Mutating a minibinder against a BON domain-containing protein from Ancylobacter mangrovi

The target sequence, which may be one domain of the protein: MSERMLQERAADALRRDGRIDASRISVAAKGGVVTLSGRVGSYAEKAIAARIVTALPGVRHVEEDLGIACRRPSPSVDHAIALRARVRLLRSPTFPGGIEVTVRNGRVTLKGCVANWHQAALAEAAVEDIRGVTGVDNLLTIGSAPANGPQPRPASRMH

The starting binder, 70 residues long: SLYVVYLKSKEYIEPLIEAILAEYREDGYLNPRIERLPPTRDSDGREVIILRVFDADGNLLATWRVIILN

Co-folded model of the target and the binder:
Amino acid sequence: MSERMLQERAADALRRDGRIDASRISVAAKGGVVTLSGRVGSYAEKAIAARIVTALPGVRHVEEDLGIACRRPSPSVDHAIALRARVRLLRSPTFPGGIEVTVRNGRVTLKGCVANWHQAALAEAAVEDIRGVTGVDNLLTIGSAPANGPQPRPASRMH
Amino acid sequence: SLYVVYLKSKEYIEPLIEAILAEYREDGYLNPRIERLPPTRDSDGREVIILRVFDADGNLLATWRVIILN
Repeated sequence: MSERMLQERAADALRRDGRIDASRISVAAKGGVVTLSGRVGSYAEKAIAARIVTALPGVRHVEEDLGIACRRPSPSVDHAIALRARVRLLRSPTFPGGIEVTVRNGRVTLKGCVANWHQAALAEAAVEDIRGVTGVDNLLTIGSAPANGPQPRPASRMH
Repeated sequence: SLYVVYLKSKEYIEPLIEAILAEYREDGYLNPRIERLPPTRDSDGREVIILRVFDADGNLLATWRVIILN
């Protein structure tokens, strides 16, 4: 498959996918390596773009150079991101209860105690693809196993 | 599937409902719905609101127990 053919096929696949805005993504292909550069709206779109291209025939490797478009955040947007993150973390059987989420200007801060570093990394990955997230500060600590009762302390309560 | 969420006031219930629905849409449910049951009280006197999440065919996907802290 020619490099131009692969480039065009990757660009078309990105444009057809309704989950991402491909209008600011540039695609180059050389030797089976596809390079994605430009901007996307979230970490989630970044991951989706890479997955779409990785699945194409003739793609040996994907190099990703995508930035997240920074929007001017507002408190209501940050609040929506925080609730999305809390809901996502609570729904996953992988995470212990008690992960505290705060959001400022699209930047998510994770606090609390998890059983191991793998859980801390999974929590960060779970929230970083939420629309509007511009970064994640992972302040989780590794400690003793969380309690068996997943009725998390109301970190969202103490105000 | 039963989830427990603490909210500091009931004004956050509607944003929570929207966040829950958004997560089910992300999971591929095309038209999830939430039934909000009448409020009750727990043994500590706190207001409790039950949210029941359904798919488009009416199957119960999850129950969320929302505890209001003031």

The site is a helical stretch of the target where the hydrophobic Leu83, Val87 and Leu90 lie among His79, Arg84, Arg86, Arg88 and Arg91. Each arginine offers both a positively charged tip and an aliphatic stem to pack against. The starting binder meets this surface with its first helix and its first and fifth strands.

Nothing here is measured experimentally: the structures and the effects on binding are all computational predictions. Each mutation is made in the best binder so far, which we call the incumbent, and is judged against it.

1. Tyrosine 3 to arginine changes a residue in the binder's first strand that rests against target Leu90 and Arg91. When this mutation is modeled, the complex is greatly destabilized, and the starting design stays. The mutant cannot be placed on the target with confidence. Probably it suffers both from losing the ring's packing and from bringing a positive charge up to an arginine-rich surface.

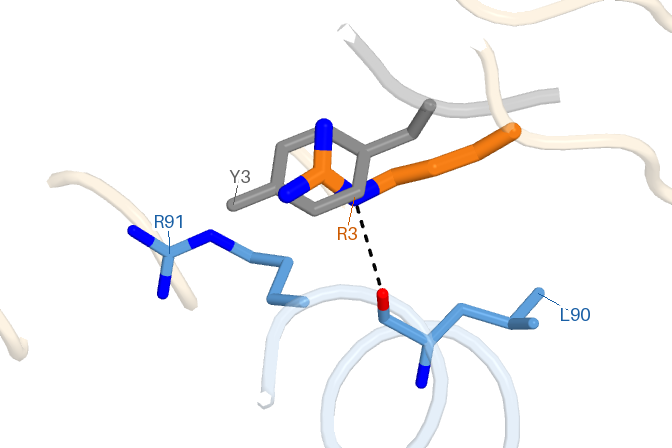
Tyrosine 3 to arginine beside target Leu90 and Arg91, with the old side chain gray, the new one orange and target residues blue, as in all the close-ups. Each close-up shows one of several predicted models, with close polar atoms joined by dashes; a bond that most other predictions lack is treated as absent in the text.

2. Tyrosine 6 to glutamate alters a first-strand residue whose backbone hydrogen-bonds to target Arg86. So here's the deal with this mutant: it is predicted to bind better, and it becomes the incumbent. Glu6 keeps the backbone bond and gains no new contact, so the contacts don't explain the improvement. A general attraction between the added negative charge and the basic site is one possibility.

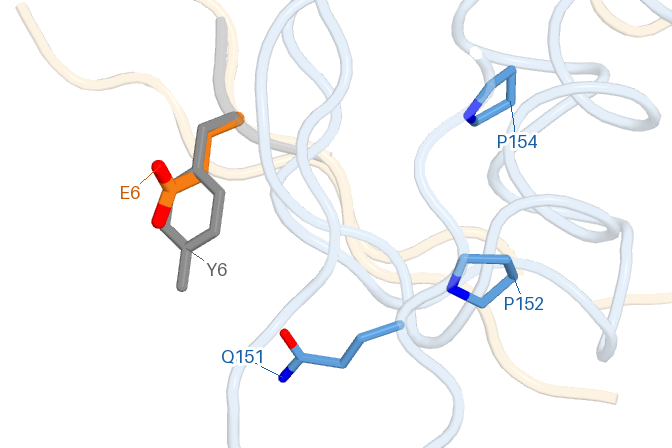
Tyrosine 6 to glutamate, with target Gln151, Pro152 and Pro154.

3. Glutamate 26 to tyrosine falls in the binder's first helix, at a residue that in this incumbent only grazes target Arg84 and Arg88. Evaluated for its effect on predicted binding, the mutation comes out neutral and is not kept. The tyrosine lies against target Arg88 and hydrogen-bonds to target Asp129. These new contacts may simply make up for the lost charge.

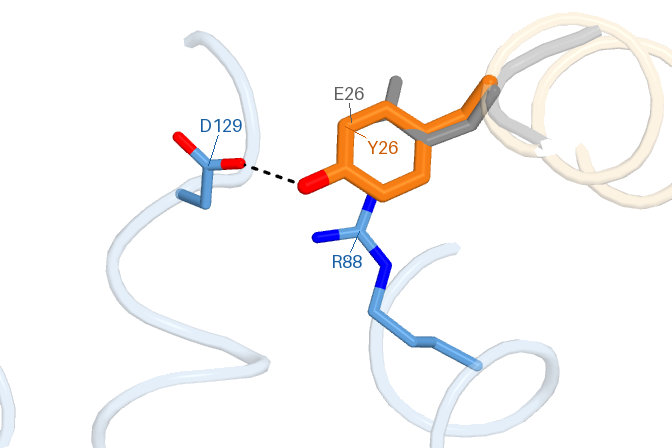
Glutamate 26 to tyrosine near target Arg88 and Asp129, with the old binder laid onto the new pose.

4. Glutamate 23 to glutamine replaces a first-helix residue that packs against target Arg84, Val87 and Arg88 and forms salt bridges with those arginines. Placed in the incumbent, it shifts predicted binding unfavorably, so Glu23 stays. Gln23 hydrogen-bonds to target Arg84 and touches Val87, Arg88 and Arg91. The pose also moves: binder Tyr3 gains a hydrogen bond to target Arg91, while binder Ala19 leaves target Leu83. Since glutamine is nearly the same shape as glutamate, the missing charge is the likely cause.

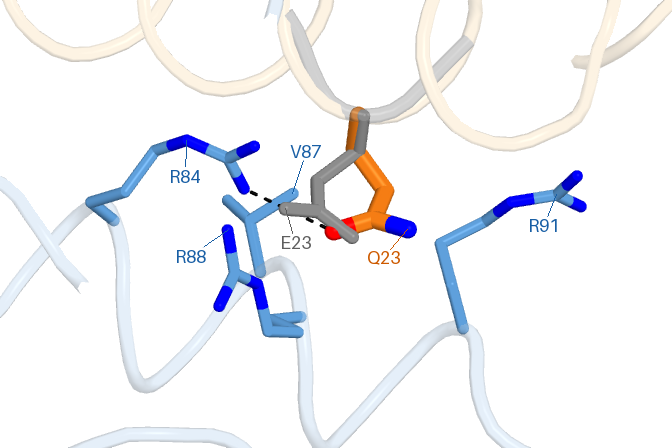
Glutamate 23 to glutamine among target Arg84, Val87, Arg88 and Arg91, with the old binder laid onto the new pose.

5. Glutamate 23 to leucine puts a hydrophobic side chain in place of the same salt-bridge partner of target Arg84 and Arg88. The modeled complex is strongly destabilized, and the mutation is dropped. Leu23 contacts target Val87, Arg88 and Arg91, but binder Ile20 loses target Val87 and binder Ala22 loses target Arg84. Leucine can offer the arginine tips neither charge nor a hydrogen bond, which may be why it costs more than glutamine.

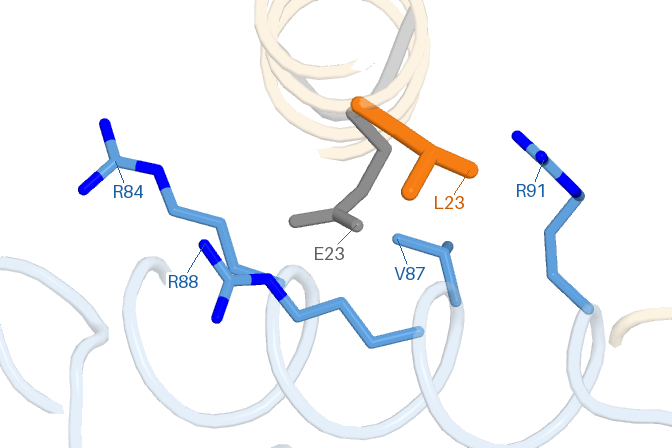
Glutamate 23 to leucine, with target Arg84, Val87, Arg88 and Arg91.

6. Glutamate 23 to tryptophan sets a large aromatic ring where the acid meets target Arg84, Val87 and Arg88. The story with this mutant is that it is predicted to bind far worse, and the incumbent stands. No reliable pose emerges. Tryptophan cannot form the salt bridges, and its bulk may be hard to fit between the helices.

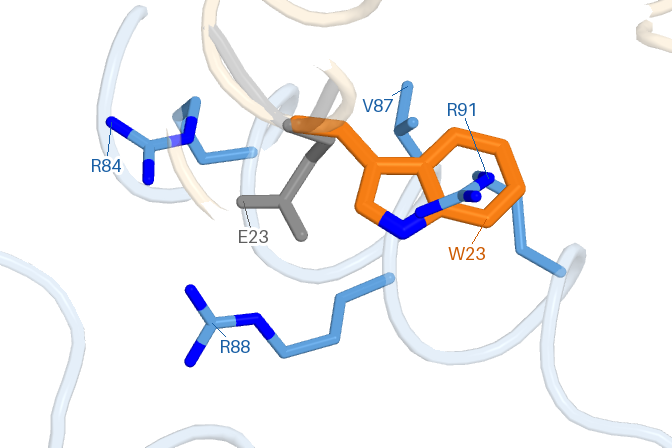
Glutamate 23 to tryptophan among target Arg84, Val87, Arg88 and Arg91, with the mutant laid onto the earlier design's pose.

7. Valine 4 to phenylalanine enlarges a first-strand residue that just brushes target Leu90. The call on predicted binding is neutral, and Val4 stays. Phe4 makes only glancing contact with target Leu90 and Ser156, so the extra bulk seems to find little to pack against.

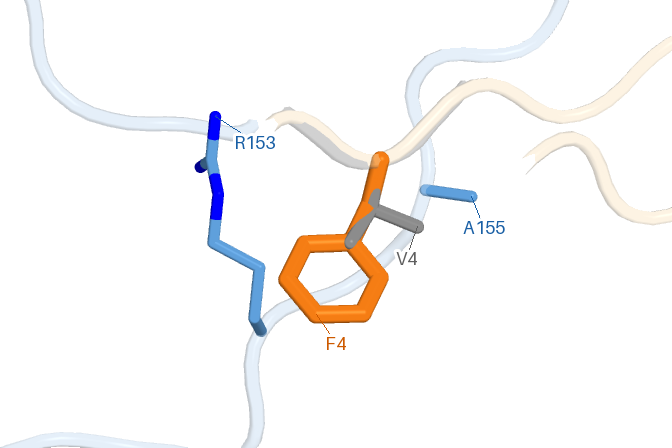
Valine 4 to phenylalanine near target Arg153 and Ala155, with the old binder laid onto the new pose.

8. Valine 4 to isoleucine adds a single carbon to the same residue at the fringe of target Leu90. In the incumbent, it leaves predicted binding about where it was and is not adopted. Ile4 touches that leucine just as lightly. Side chains alternate sides along a strand, so with binder Tyr3 facing the site, position 4 probably points mostly away.

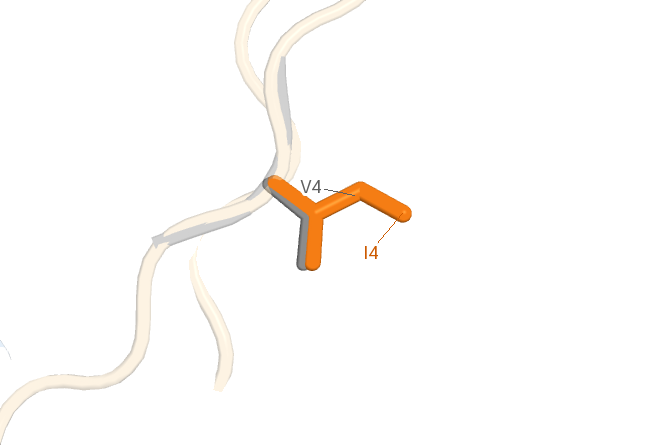
Valine 4 to isoleucine, with the old binder laid onto the new pose and no target residue close enough to draw.

9. Alanine 19 to glutamine lengthens a first-helix residue that sits against target Leu83 and Arg84. When it is modeled, the complex is severely destabilized, and Ala19 is retained. The mutant has no trustworthy placement on the target. The helices probably approach closely enough here to admit a methyl group but not a long polar side chain.

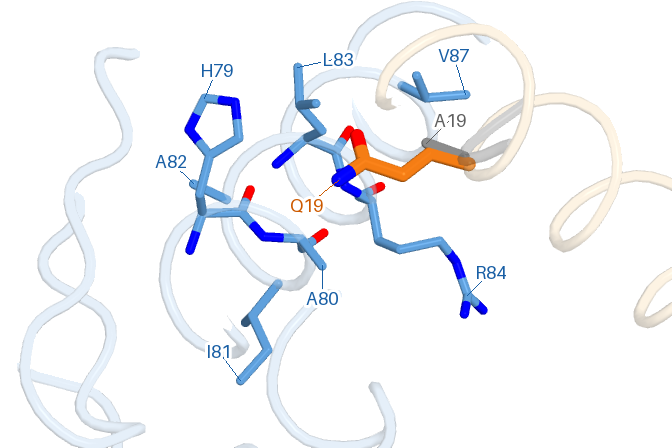
Alanine 19 to glutamine beside target His79 through Arg84 and Val87, with the mutant laid onto the earlier design's pose.

10. Tryptophan 64 to asparagine changes the fifth-strand residue that leans on target Val87 and Arg91. Here's how this one goes: it is predicted to bind far worse and is discarded. Asn64 makes no lasting contact with the target. It is presumably too short and too polar to cover the surface that the ring covered.

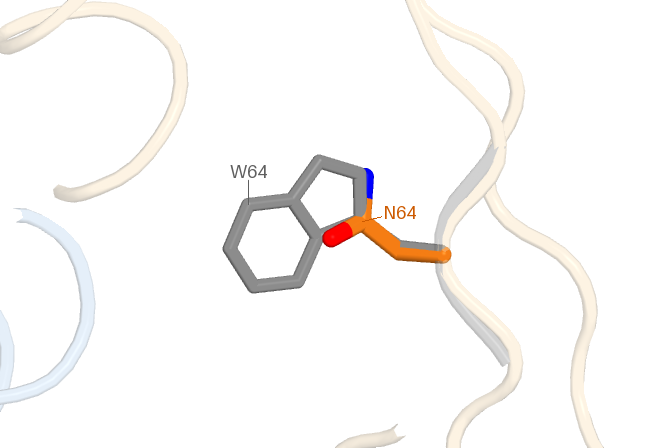
Tryptophan 64 to asparagine, with the old binder laid onto the new pose and no target residue near enough to show.

11. Tryptophan 64 to phenylalanine substitutes a smaller ring at that same contact with target Val87 and Arg91. Assessed for predicted binding, the mutation is favorable, and Phe64 joins Glu6 in the incumbent. It keeps those contacts and adds target Leu90, while binder Tyr24 gains a hydrogen bond to target Arg91. The more compact ring appears to fit this patch better and may let its neighbors settle.

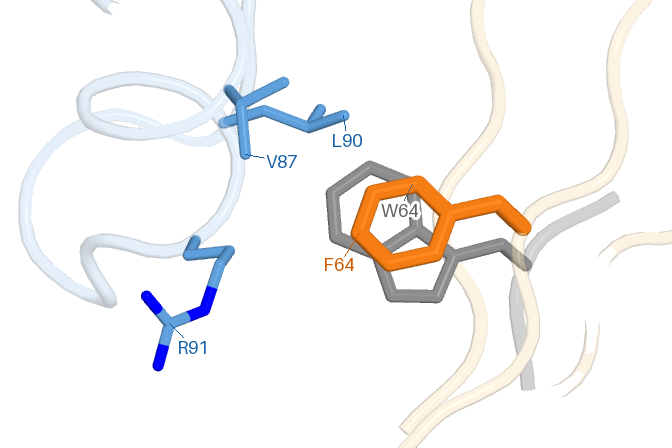
Tryptophan 64 to phenylalanine, with target Val87, Leu90 and Arg91.

12. Glutamate 23 to arginine reverses the charge of the helix residue that pairs with target Arg84 and Arg88 and touches Val87. Introduced into the incumbent, it shifts predicted binding sharply for the worse and is rejected. No convincing pose is found. The likely reason is that attraction to the target's arginines has turned into repulsion.

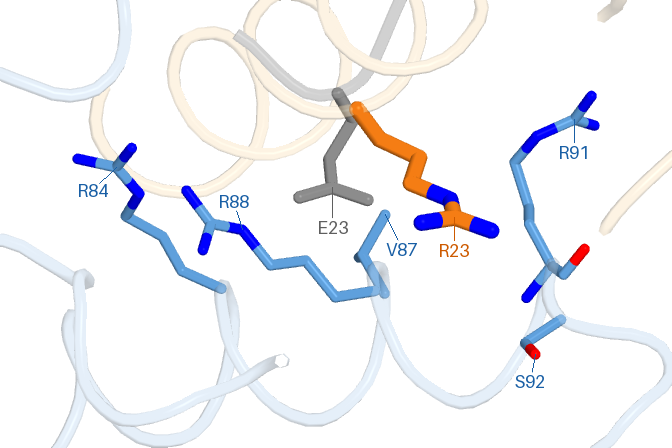
Glutamate 23 to arginine, with target Arg84, Val87, Arg88, Arg91 and Ser92.

13. Glutamate 23 to leucine now comes in the binder carrying Phe64, where the acid still bridges to target Arg84 and Arg88. In the model, the complex is again greatly destabilized, and Glu23 stays. This time the mutant lacks even a dependable pose. The revised packing at position 64 apparently cannot stand in for the salt bridges.

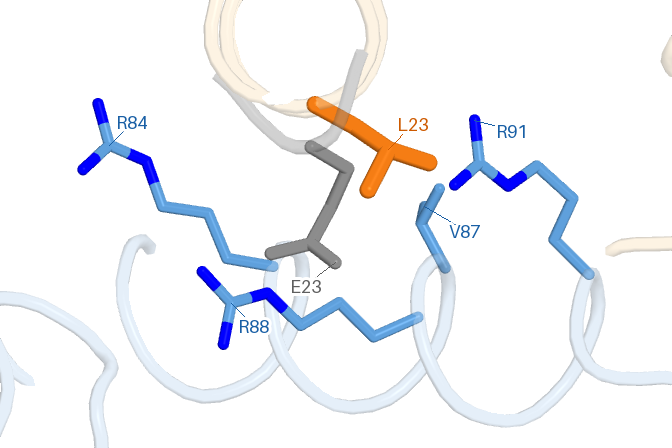
Glutamate 23 to leucine, shown with target Arg84, Val87, Arg88 and Arg91.

14. Tyrosine 12 to alanine removes a first-helix ring that lies against target His79. The upshot is that this mutant is predicted to bind about the same, and Tyr12 remains. Ala12 only skims target His79 and Leu83. The ring's contact, at one end of the site, seems to contribute little, a reminder that a visible contact need not be an important one.

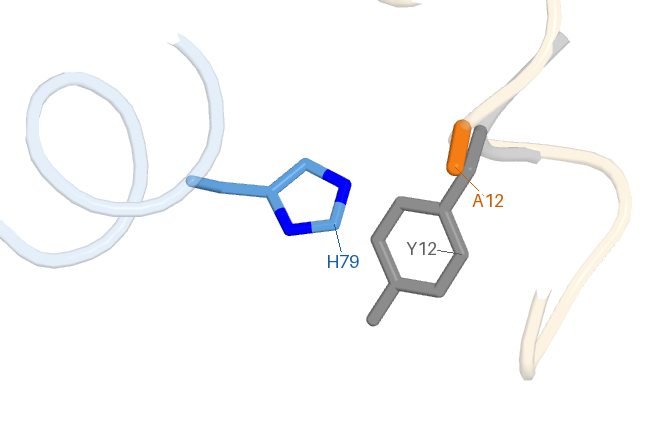
Tyrosine 12 to alanine, with target His79.

15. Valine 5 to methionine extends a first-strand residue that scarcely reaches target Arg86 and Leu90. The verdict on predicted binding is favorable, and Met5 is carried forward with Glu6 and Phe64. The methionine packs against both target residues. Its longer, flexible side chain probably spans a gap that valine leaves open.

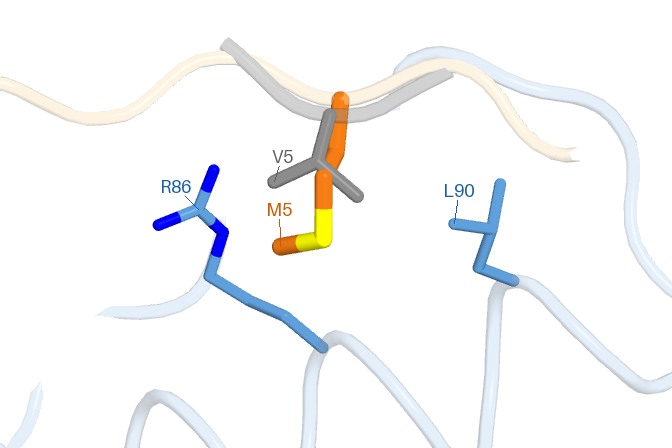
Valine 5 to methionine, with target Arg86 and Leu90.

16. Leucine 2 to tyrosine alters a residue near the start of the first strand that has no consistent contact with the target. Placed in the incumbent, it leaves computed binding essentially unchanged and is not kept. Tyr2 finds no stable partner either, which suggests that the position lies outside the interface. Elsewhere, binder Leu16 loses its packing against target Leu83, at no evident cost.

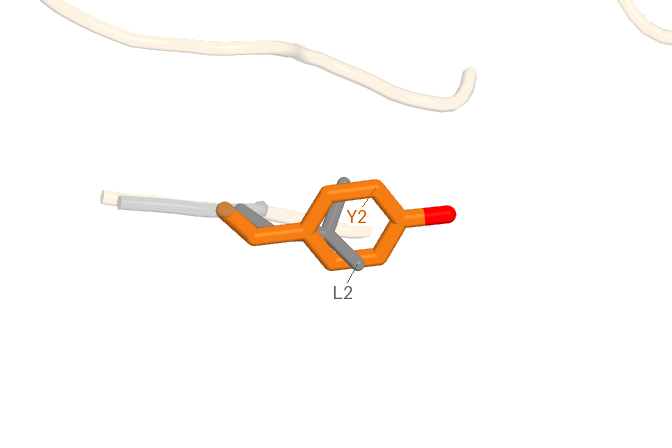
Leucine 2 to tyrosine, with the old binder laid onto the new pose and no target residue close enough to draw.

17. Glutamate 6 to aspartate shortens the first-strand acid whose backbone hydrogen-bonds to target Arg86. When it is modeled, the stability of the complex is largely unaffected, so Glu6 stays. Asp6 keeps the backbone bond and adds a salt bridge to the same arginine. Binder Glu23 gains packing against target Arg84, but binder Met5 comes away from target Arg86, and these changes may roughly cancel.

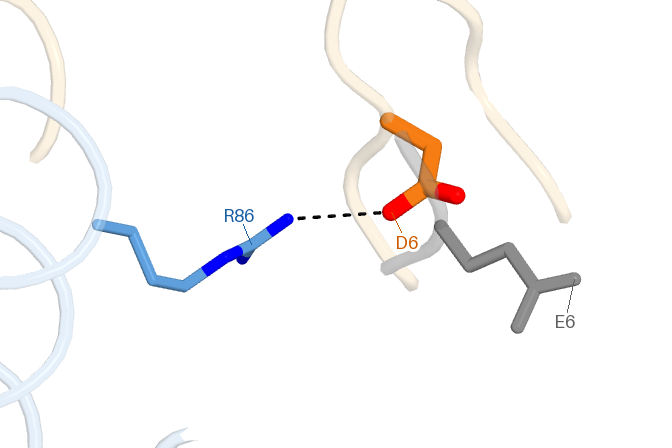
Glutamate 6 to aspartate, with target Arg86.

18. Glutamate 23 to alanine trims the helix residue that forms salt bridges with target Arg84 and Arg88 and packs against Val87 and Arg88. Here's the deal with the alanine mutant: it is predicted to bind far worse and is set aside. Ala23 touches only target Arg91. A side chain this small is unlikely to clash, so the cost probably comes from losing the glutamate's charge and packing.

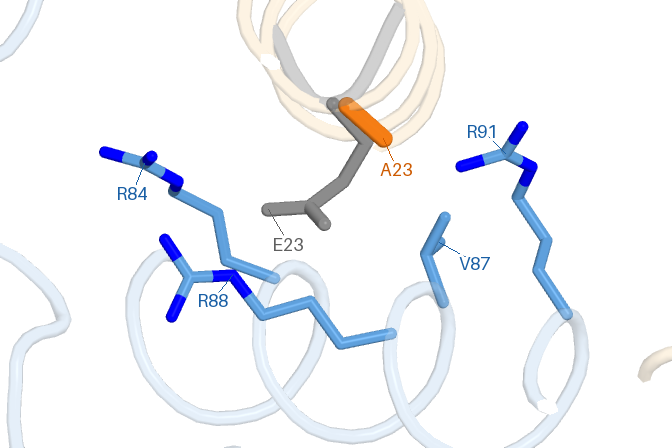
Glutamate 23 to alanine, with target Arg84, Val87, Arg88 and Arg91.

19. Phenylalanine 64 to isoleucine puts a branched aliphatic side chain where the fifth-strand ring meets target Val87, Leu90 and Arg91. Evaluated for predicted binding, the mutation is unfavorable, and Phe64 stays. Ile64 holds no persistent contact with the target. Hydrophobicity alone seems insufficient here without the reach and flat face of a ring.

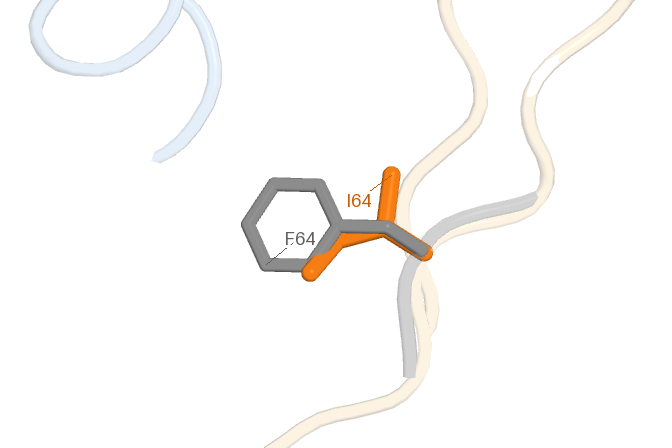
Phenylalanine 64 to isoleucine, with the old binder laid onto the new pose and no target residue near enough to show.

The best design overall is the incumbent established by mutant 15: SLYVMELKSKEYIEPLIEAILAEYREDGYLNPRIERLPPTRDSDGREVIILRVFDADGNLLATFRVIILN

It carries tyrosine 6 to glutamate, tryptophan 64 to phenylalanine and valine 5 to methionine. It is predicted to bind far better than the starting design, and its interface is modeled with confidence.

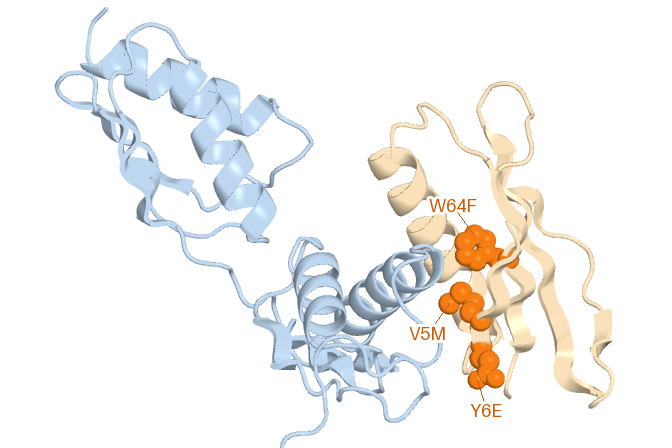
The whole final complex, with the target pale blue, the binder pale orange and the side chains that differ from the start as orange spheres.

Against this target, the predictions favor a binder that answers the arginines with acids and covers the hydrophobic residues between them. The clearest preference is for glutamate at binder position 23, paired with target Arg84 and Arg88. Glutamine there weakens predicted binding, and alanine, leucine, tryptophan and arginine weaken it greatly. At binder position 6, whose backbone bonds to target Arg86, glutamate is favored over tyrosine, and aspartate does about as well. In the final model, binder Glu26 also bridges to target Arg84 and Arg88, though tyrosine is tolerated there in an earlier incumbent. Binder Asp27 pairs with target Arg91, but no mutant tests it.

For packing, the predictions favor side chains sized to the gap. Binder position 64 does best with an aromatic ring over target Val87, Leu90 and Arg91, with phenylalanine ahead of tryptophan. Position 5 benefits from methionine's reach toward target Arg86 and Leu90. The binder's Tyr3 and small Ala19 both look worth keeping, although each is tested against only one alternative. The mutations tried at binder positions 2, 4 and 12 make little difference.

The changes to avoid, by these predictions, are a positive charge facing the target's arginines at binder positions 3 or 23, loss of the acid at 23, a long polar side chain at 19, and a short, nonaromatic one at 64.